Substitutions in a minibinder against a tardigrade cytochrome b5 domain protein

The target is a cytochrome b5 heme-binding domain-containing protein from the tardigrade Ramazzottius varieornatus. Its site combines a loop containing proline and glycine with neighboring helices that present nonpolar and basic side chains.

Target sequence: MTSDGARMSKAEEQTFSWSEISQHTSANSLWVVVRDKTSPGSPLRVYDVTNFQKTHPGGHLILLKYAGTECSRAFAAVGHSKYAIKRMSQYRIGIAEADNVEPRK

Starting 88-residue binder: SEAELRAEIERLFRALDREIERMREMVREDGGKSEIARHGFRNARRLADKLRRNPPPPERLREKLQEYIEGIRDFLRMLRFELRAARQ

The predicted pose of the binder on its target:
């Protein structure tokens, strides 16, 4: 535990399969994935935004559109706004498995 | 000062109203076909009305107004991206 924990202290991020991510598509459990090009390796970060639905000023339907998928292109359109980054960081739960089969919309 | 904060809050409410008007314009440009756009507009209007009826203390009100304005701007950028992609 300790040596692995020490190497993973900053990255206590779980890796999720796309099979699992794709099941979080409802108001009761809603995940989205965004590529973080500012971090080494450009990881696909997974966010549990279930509780953001009530406070998102554009409403919950746009979150449902991206539920269970990668929405990096739509997120890039917001231009890395400081408020978007700050809000999303509190919902981060891990990273998606690498690359080969990534469901896209 | 209190007067400066009150003036800033008034400016932020006007900016919020302008962003909500931009949401209404996008619904009209789309001919009312996007449920996401219609829902977003109604939701933002509801949240703004709630802030007016039951405002938190002034410093927190300023913060919430800034968050809503930036969140609506982000939403509009995402929606423009989506609507353009749908039209190809």
């Amino acid at each position: 535990m300790t040596s692995d924990g020490a190497r993973m202290s900053k990255a206590e991020e779980q890796t999720f399969s796309w099979s699992e991510i794709s099941q979080h598509t409802s108001a009761n459990s809603l995940w989205v994935v965004v590529r973080d090009k500012t971090s080494p390796g450009s990881p696909l970060r997974v966010y549990d935004v279930t509780n953001f639905q009530k406070t998102h000023p554009g409403g919950h339907l746009i979150l449902l559109k991206y539920a269970g998928t990668e929405c990096s292109r739509a997120f890039a359109a917001v231009g890395h706004s400081k408020y978007a980054i700050k809000r999303m960081s509190q919902y981060r739960i891990g990273i998606a498995e690498a690359d080969n089969v990534e469901p896209r919309k | 000062s209190e007067a400066e904060l009150r003036a800033e809050i008034e400016r932020l409410f006007r900016a919020l109203d302008r962003e909500i008007e931009r949401m209404r314009e996008m619904v009209r440009e789309d001919g009312g076909k996007s449920e996401i756009a219609r829902h977003g507009f109604r939701n933002a209007r509801r949240l703004a009305d709630k802030l007016r009826r039951n405002p938190p203390p002034p410093e927190r009100l300023r913060e919430k107004l800034q968050e809503y304005i930036e969140g609506i701007r982000d939403f509009l950028r995402m929606l423009r991206f989506e609507l353009r992609a749908a039209r190809q």

All structures and outcomes described here are computed predictions, untested by experiment.

The starting binder uses helix 2 to contact the target loop around P57 and the adjoining L61, I62 and K65. Helix 3 lies across target I62, Y66, A74, V78 and Y83. Each mutant is compared with its parent, the best design so far, and substituted positions always belong to the binder.

In simulations of the complex, the mutant with H to L at position 39 and F to E at position 81 is predicted to bind far less favorably than the parent. Binder H39 originally rests against target G59 and L61, and binder F81 against target R73, A74 and A77. The mutant cannot be placed reliably, so neither substitution can be singled out.

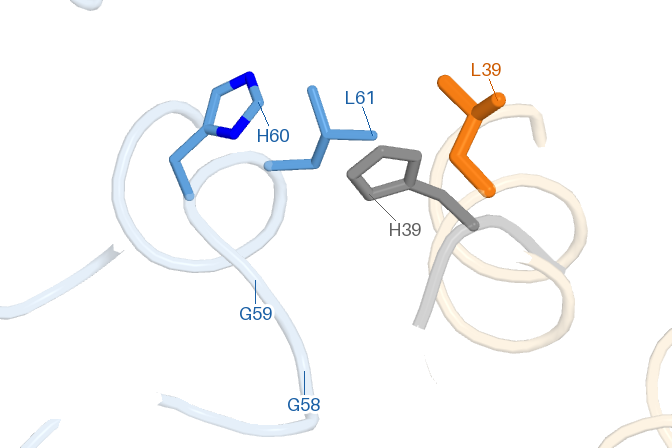
H to L at position 39 beside target G59 and L61, with the old side chain gray, the new one orange and target residues blue. These views use one predicted model apiece and draw its polar contacts as dashes; the description keeps to bonds found in a majority of the models.

Judged against the parent, H to D at position 39 with M to L at position 78 confers improved predicted binding. D39 keeps the contact with target L61 and adds hydrogen bonds to the backbone of H60 and L61, plausibly because a carboxylate suits the free amide groups at the start of a helix. L78 covers target I62, Y66, A74 and V78 as methionine did. Elsewhere, binder E63 and Q66 gain polar links to target K86 and Y83, while hydrogen bonds to target P57 and S81 disappear. Both substitutions are carried forward.

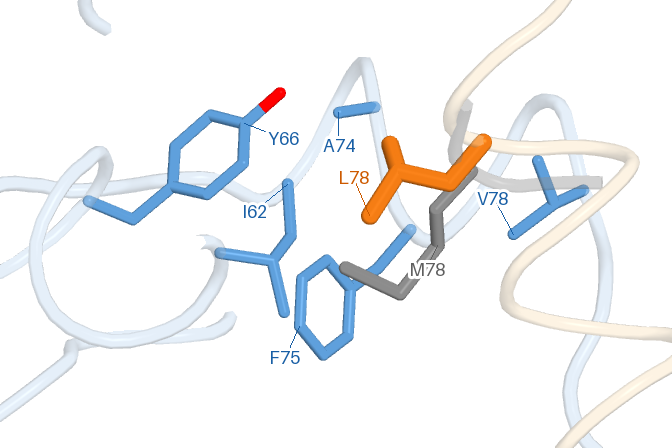
M to L at position 78 among target I62, Y66, A74 and V78.

Following F to I at position 75 and L to M at position 78, modelled binding is greatly reduced. Binder F75 contacts target G58 and I62, whereas I75 contacts H56 and G58. The restored methionine keeps target I62 and V78 but misses Y66 and A74, suggesting that together the substitutions fill this nonpolar surface less well.

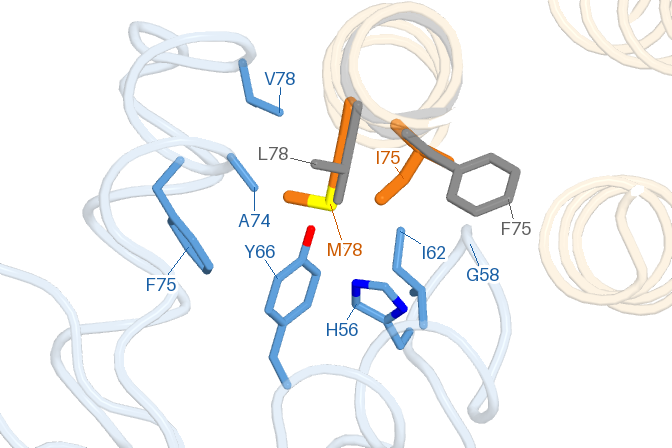
F to I at position 75 and L to M at position 78, with target H56, G58, I62 and V78.

With Y to P at position 68 and I to E at position 72, predicted affinity decreases sharply. Both original residues only graze the target loop near P57, and the mutant has no dependable binding mode. Proline may disrupt helix 3, and glutamate may be poorly tolerated in a formerly nonpolar position.

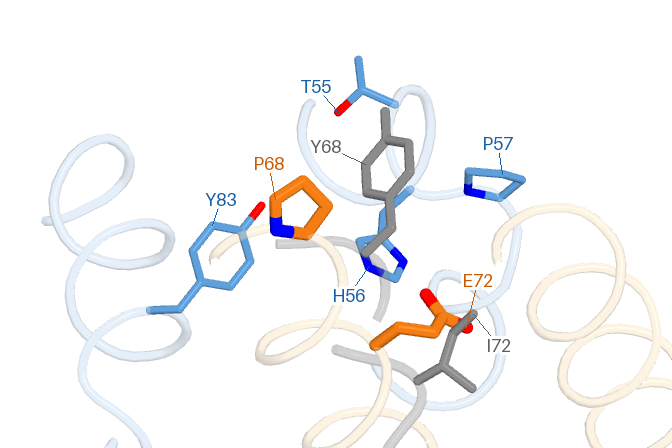
Y to P at position 68 and I to E at position 72 near target T55 and P57.

The next mutant carries E to I at position 35 and E to K at position 70; binding drops steeply, per the model. I35 retains the contact with target L61, but K70 only brushes target S81, against which glutamate lay. The links from binder E63 and Q66 to target K86 and Y83 are lost. A positive charge may be unwelcome near target K86 and R87.

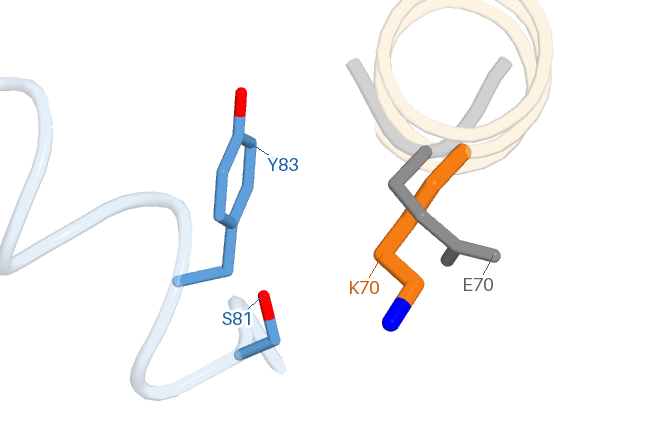
E to K at position 70 near target S81 and Y83.

In simulations, the mutant with D to E at position 74 and F to K at position 75 is expected to bind much less favorably than the parent. Binder D74 lightly contacts the target around V78 and S81, while binder F75 sits on target G58 and I62. No reliable complex emerges, possibly because lysine brings a charge to the surface the ring covered.

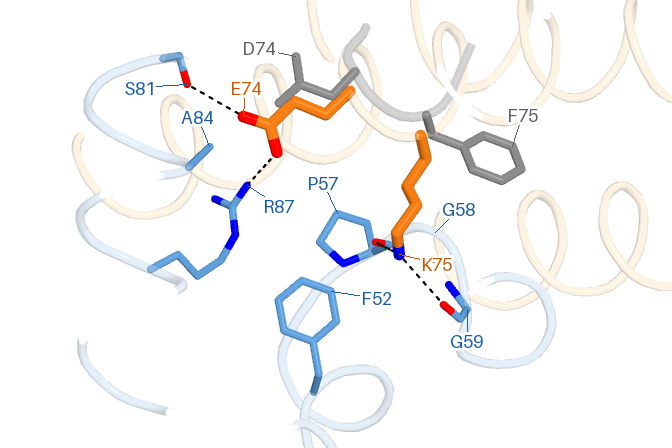
D to E at position 74 and F to K at position 75, with target P57, G58, S81 and A84.

Relative to the parent, A to Q at position 44 with E to L at position 70 confers diminished predicted binding. Q44 hydrogen bonds to the backbone of target P57, which alanine scarcely reached, and position 70 moves from target S81 to Y83. However, binder Q66 loses target Y83 and binder E63 loses its salt bridge, which may outweigh the gains.

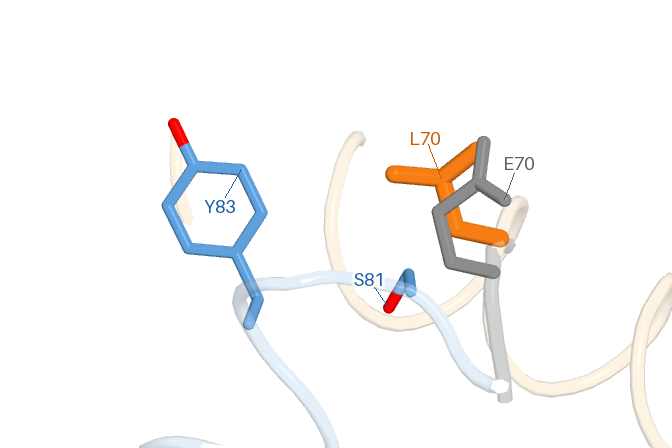
E to L at position 70 beside target S81 and Y83.

Following F to V at position 81 and E to P at position 82, computed binding is reduced. Binder F81 covers target A74 and A77, and binder E82 forms a salt bridge with target K65 and a hydrogen bond with Y66. Neither replacement holds a lasting contact. Valine is probably too short, and proline removes the charge and may distort the helix.

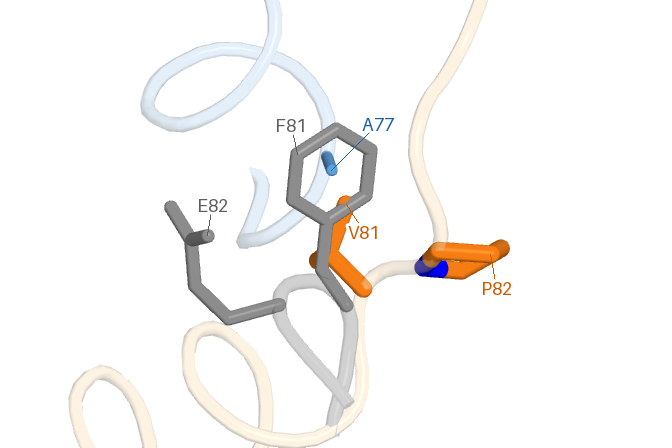
F to V at position 81 and E to P at position 82 near target A77, with the old binder overlaid on the new pose.

With D to R at position 39 and R to I at position 77, expected affinity decreases greatly. In the parent, D39 bonds to the target backbone at H60 and L61, and R77 to the backbone at V78. The mutant's placement is uncertain, but arginine cannot accept hydrogen bonds as aspartate does, and an isoleucine side chain forms none.

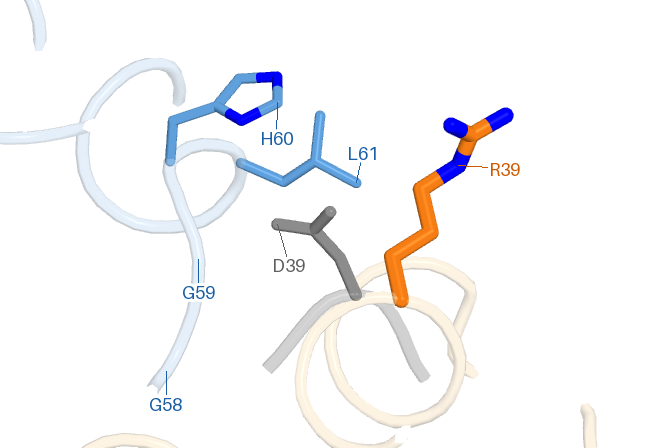
D to R at position 39 beside target G59, H60 and L61.

Another mutant combines F to Y at position 81 with L to R at position 83; binding rises, per the model. Y81 contacts target A74 and A77 just as phenylalanine did, and neither residue at position 83 steadily touches the target. The contacts therefore do not explain the gain. This mutant becomes the parent.

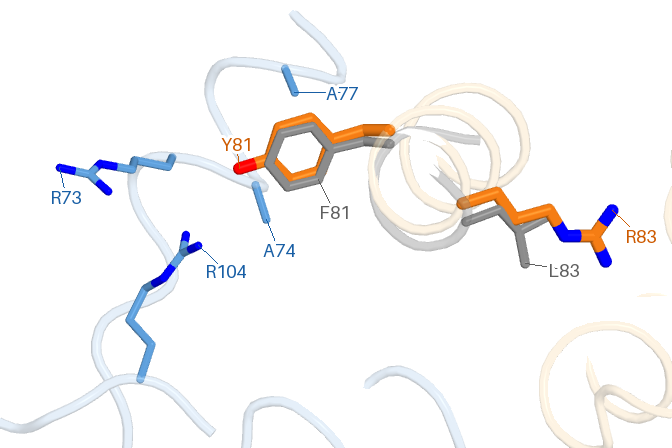
F to Y at position 81 and L to R at position 83, with target R73, A74 and A77.

In simulations, the mutant with L to F at position 78 and Y to E at position 81 is computed to bind far less favorably than the parent. F78 keeps target I62 and A74 and reaches A77, but gives up Y66 and V78. E81 loses the ring's contacts, and binder E82 loses its hydrogen bond to target Y66. Added bulk at 78, the missing ring at 81, or both may be responsible.

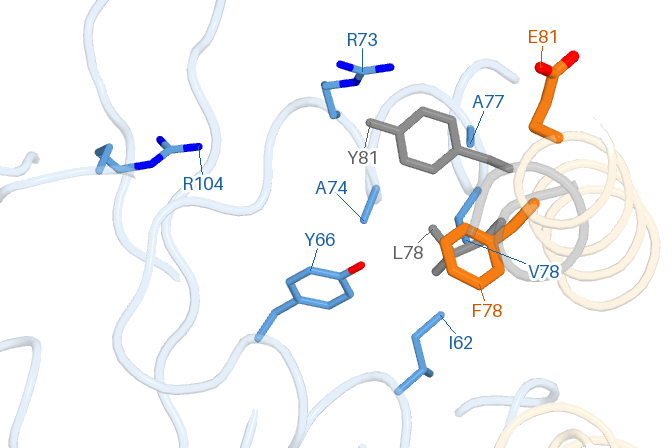
L to F at position 78 and Y to E at position 81 among target I62, Y66, A74, A77 and V78.

Judged against the parent, R to Q at position 46 with E to M at position 67 confers weaker predicted binding. Q46 lacks the hydrogen bond that arginine makes to the backbone of target K54. M67 still touches target R87 but cannot keep glutamate's salt bridge. Either polar loss could account for the decline.

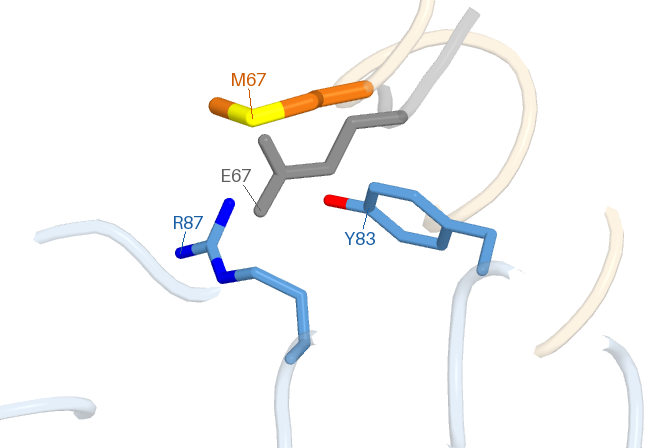
E to M at position 67 near target Y83 and R87.

Following D to S at position 39 and D to F at position 74, modelled binding is strongly reduced. S39 touches target L61 without aspartate's hydrogen bonds to the backbone. Position 74, previously in marginal contact, now presses against target F75 and V78. The binder also gains contacts at target P57 while losing some at K54, K65 and A74, suggesting a shift across the site.

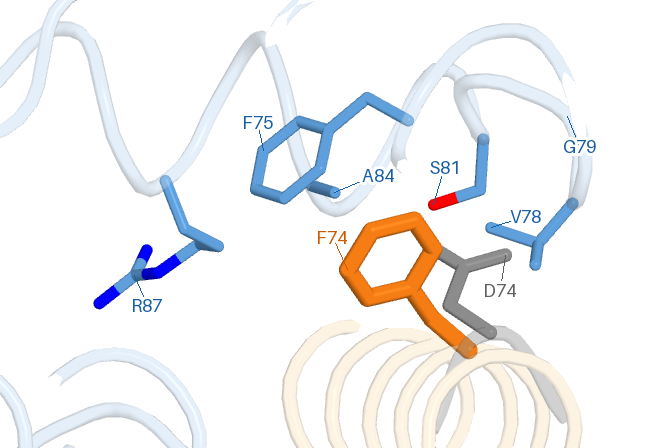
D to F at position 74 beside target F75, V78 and S81.

With D to R at position 39 and L to V at position 47, predicted affinity decreases sharply. The parent's L47 lies on target T55 and P57, and its D39 bonds to the target backbone. The mutant yields no trustworthy arrangement. The similar result with the earlier R39 mutant points toward that substitution, although shortening L47 may contribute.

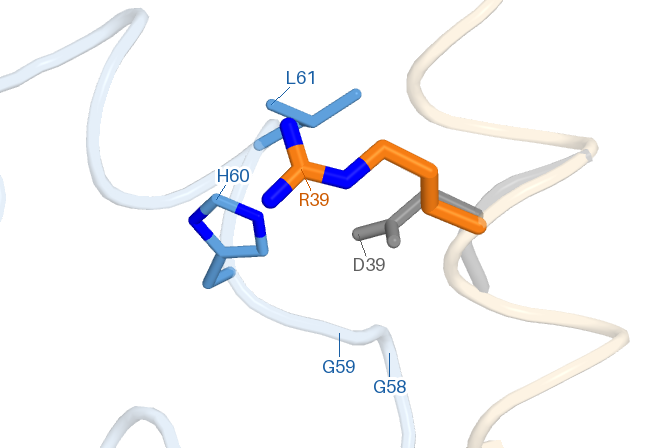
D to R at position 39 near target H60 and L61, with the mutant overlaid on the parent's pose.

The next mutant has R to F at position 46 and E to A at position 70; binding drops, per the model. F46 makes no persistent contact in place of arginine's bond to the backbone of target K54. A70 keeps target Y83 but loses S81. Both mutants that replace R46 fare worse, so its bond may help in this parent.

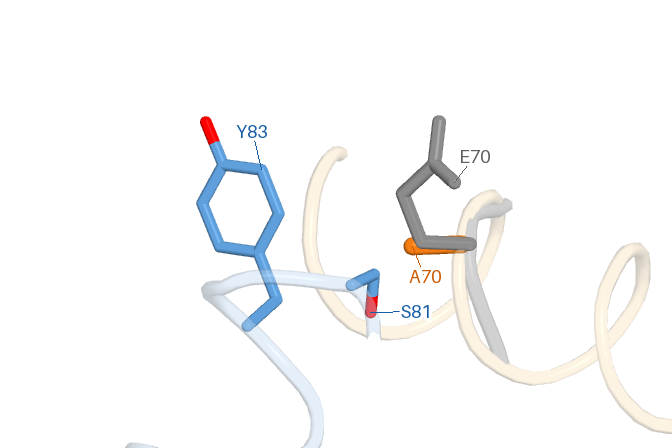
E to A at position 70 near target S81 and Y83.

In simulations, the mutant with N to Q at position 43 and E to L at position 70 is predicted to bind more favorably than the parent. Q43 preserves asparagine's bond to the backbone of target H56 and its contact with G59. It also reaches target K54 and bonds to the Q53 backbone, presumably through its extra length. L70 leaves target S81 but stays on Y83. Because L70 also appeared in a poorer mutant, Q43 is the likelier contributor, though neither is tested alone. Both are retained.

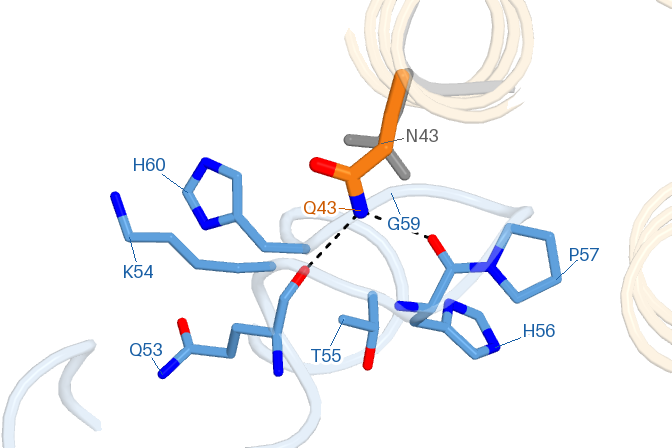
N to Q at position 43 beside target Q53, K54, H56 and G59.

This mutant is the best design overall and is predicted to bind far better than the start, with a confidently modelled interface. Its new residues are D39, Q43, L70, L78, Y81 and R83.

Final sequence: SEAELRAEIERLFRALDREIERMREMVREDGGKSEIARDGFRQARRLADKLRRNPPPPERLREKLQEYILGIRDFLRLLRYERRAARQ

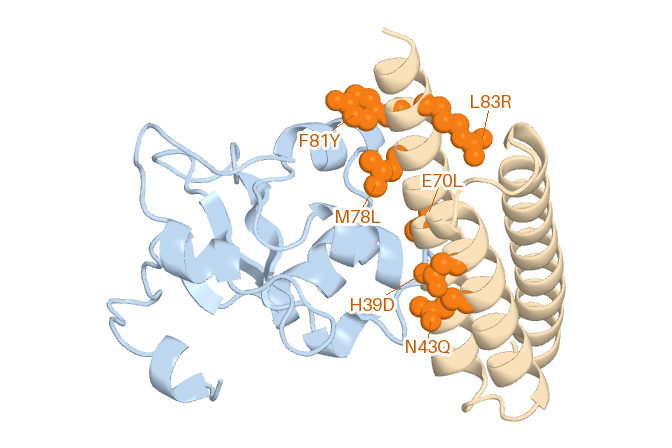
The final complex, with the target pale blue, the binder pale orange and side chains that differ from the start as orange spheres.

On binder helix 2, the predictions favor polar side chains that engage the target backbone: aspartate at 39 for target H60 and L61, and glutamine at 43 for target Q53 and H56, flanked by nonpolar binder I36 and L47. On helix 3, they favor phenylalanine at 75, leucine at 78 and an aromatic ring at 81 over target G58, I62, A74, A77 and V78. At the edges, binder E67 and E82 pair with target R87 and K65, while binder Q66 and L70 meet target Y83. Since substitutions came in pairs, these individual preferences are inferences. The predictions disfavor replacing D39, placing lysine at 70 or 75 or glutamate at 81, enlarging 78 to a ring, and introducing proline into helix 3.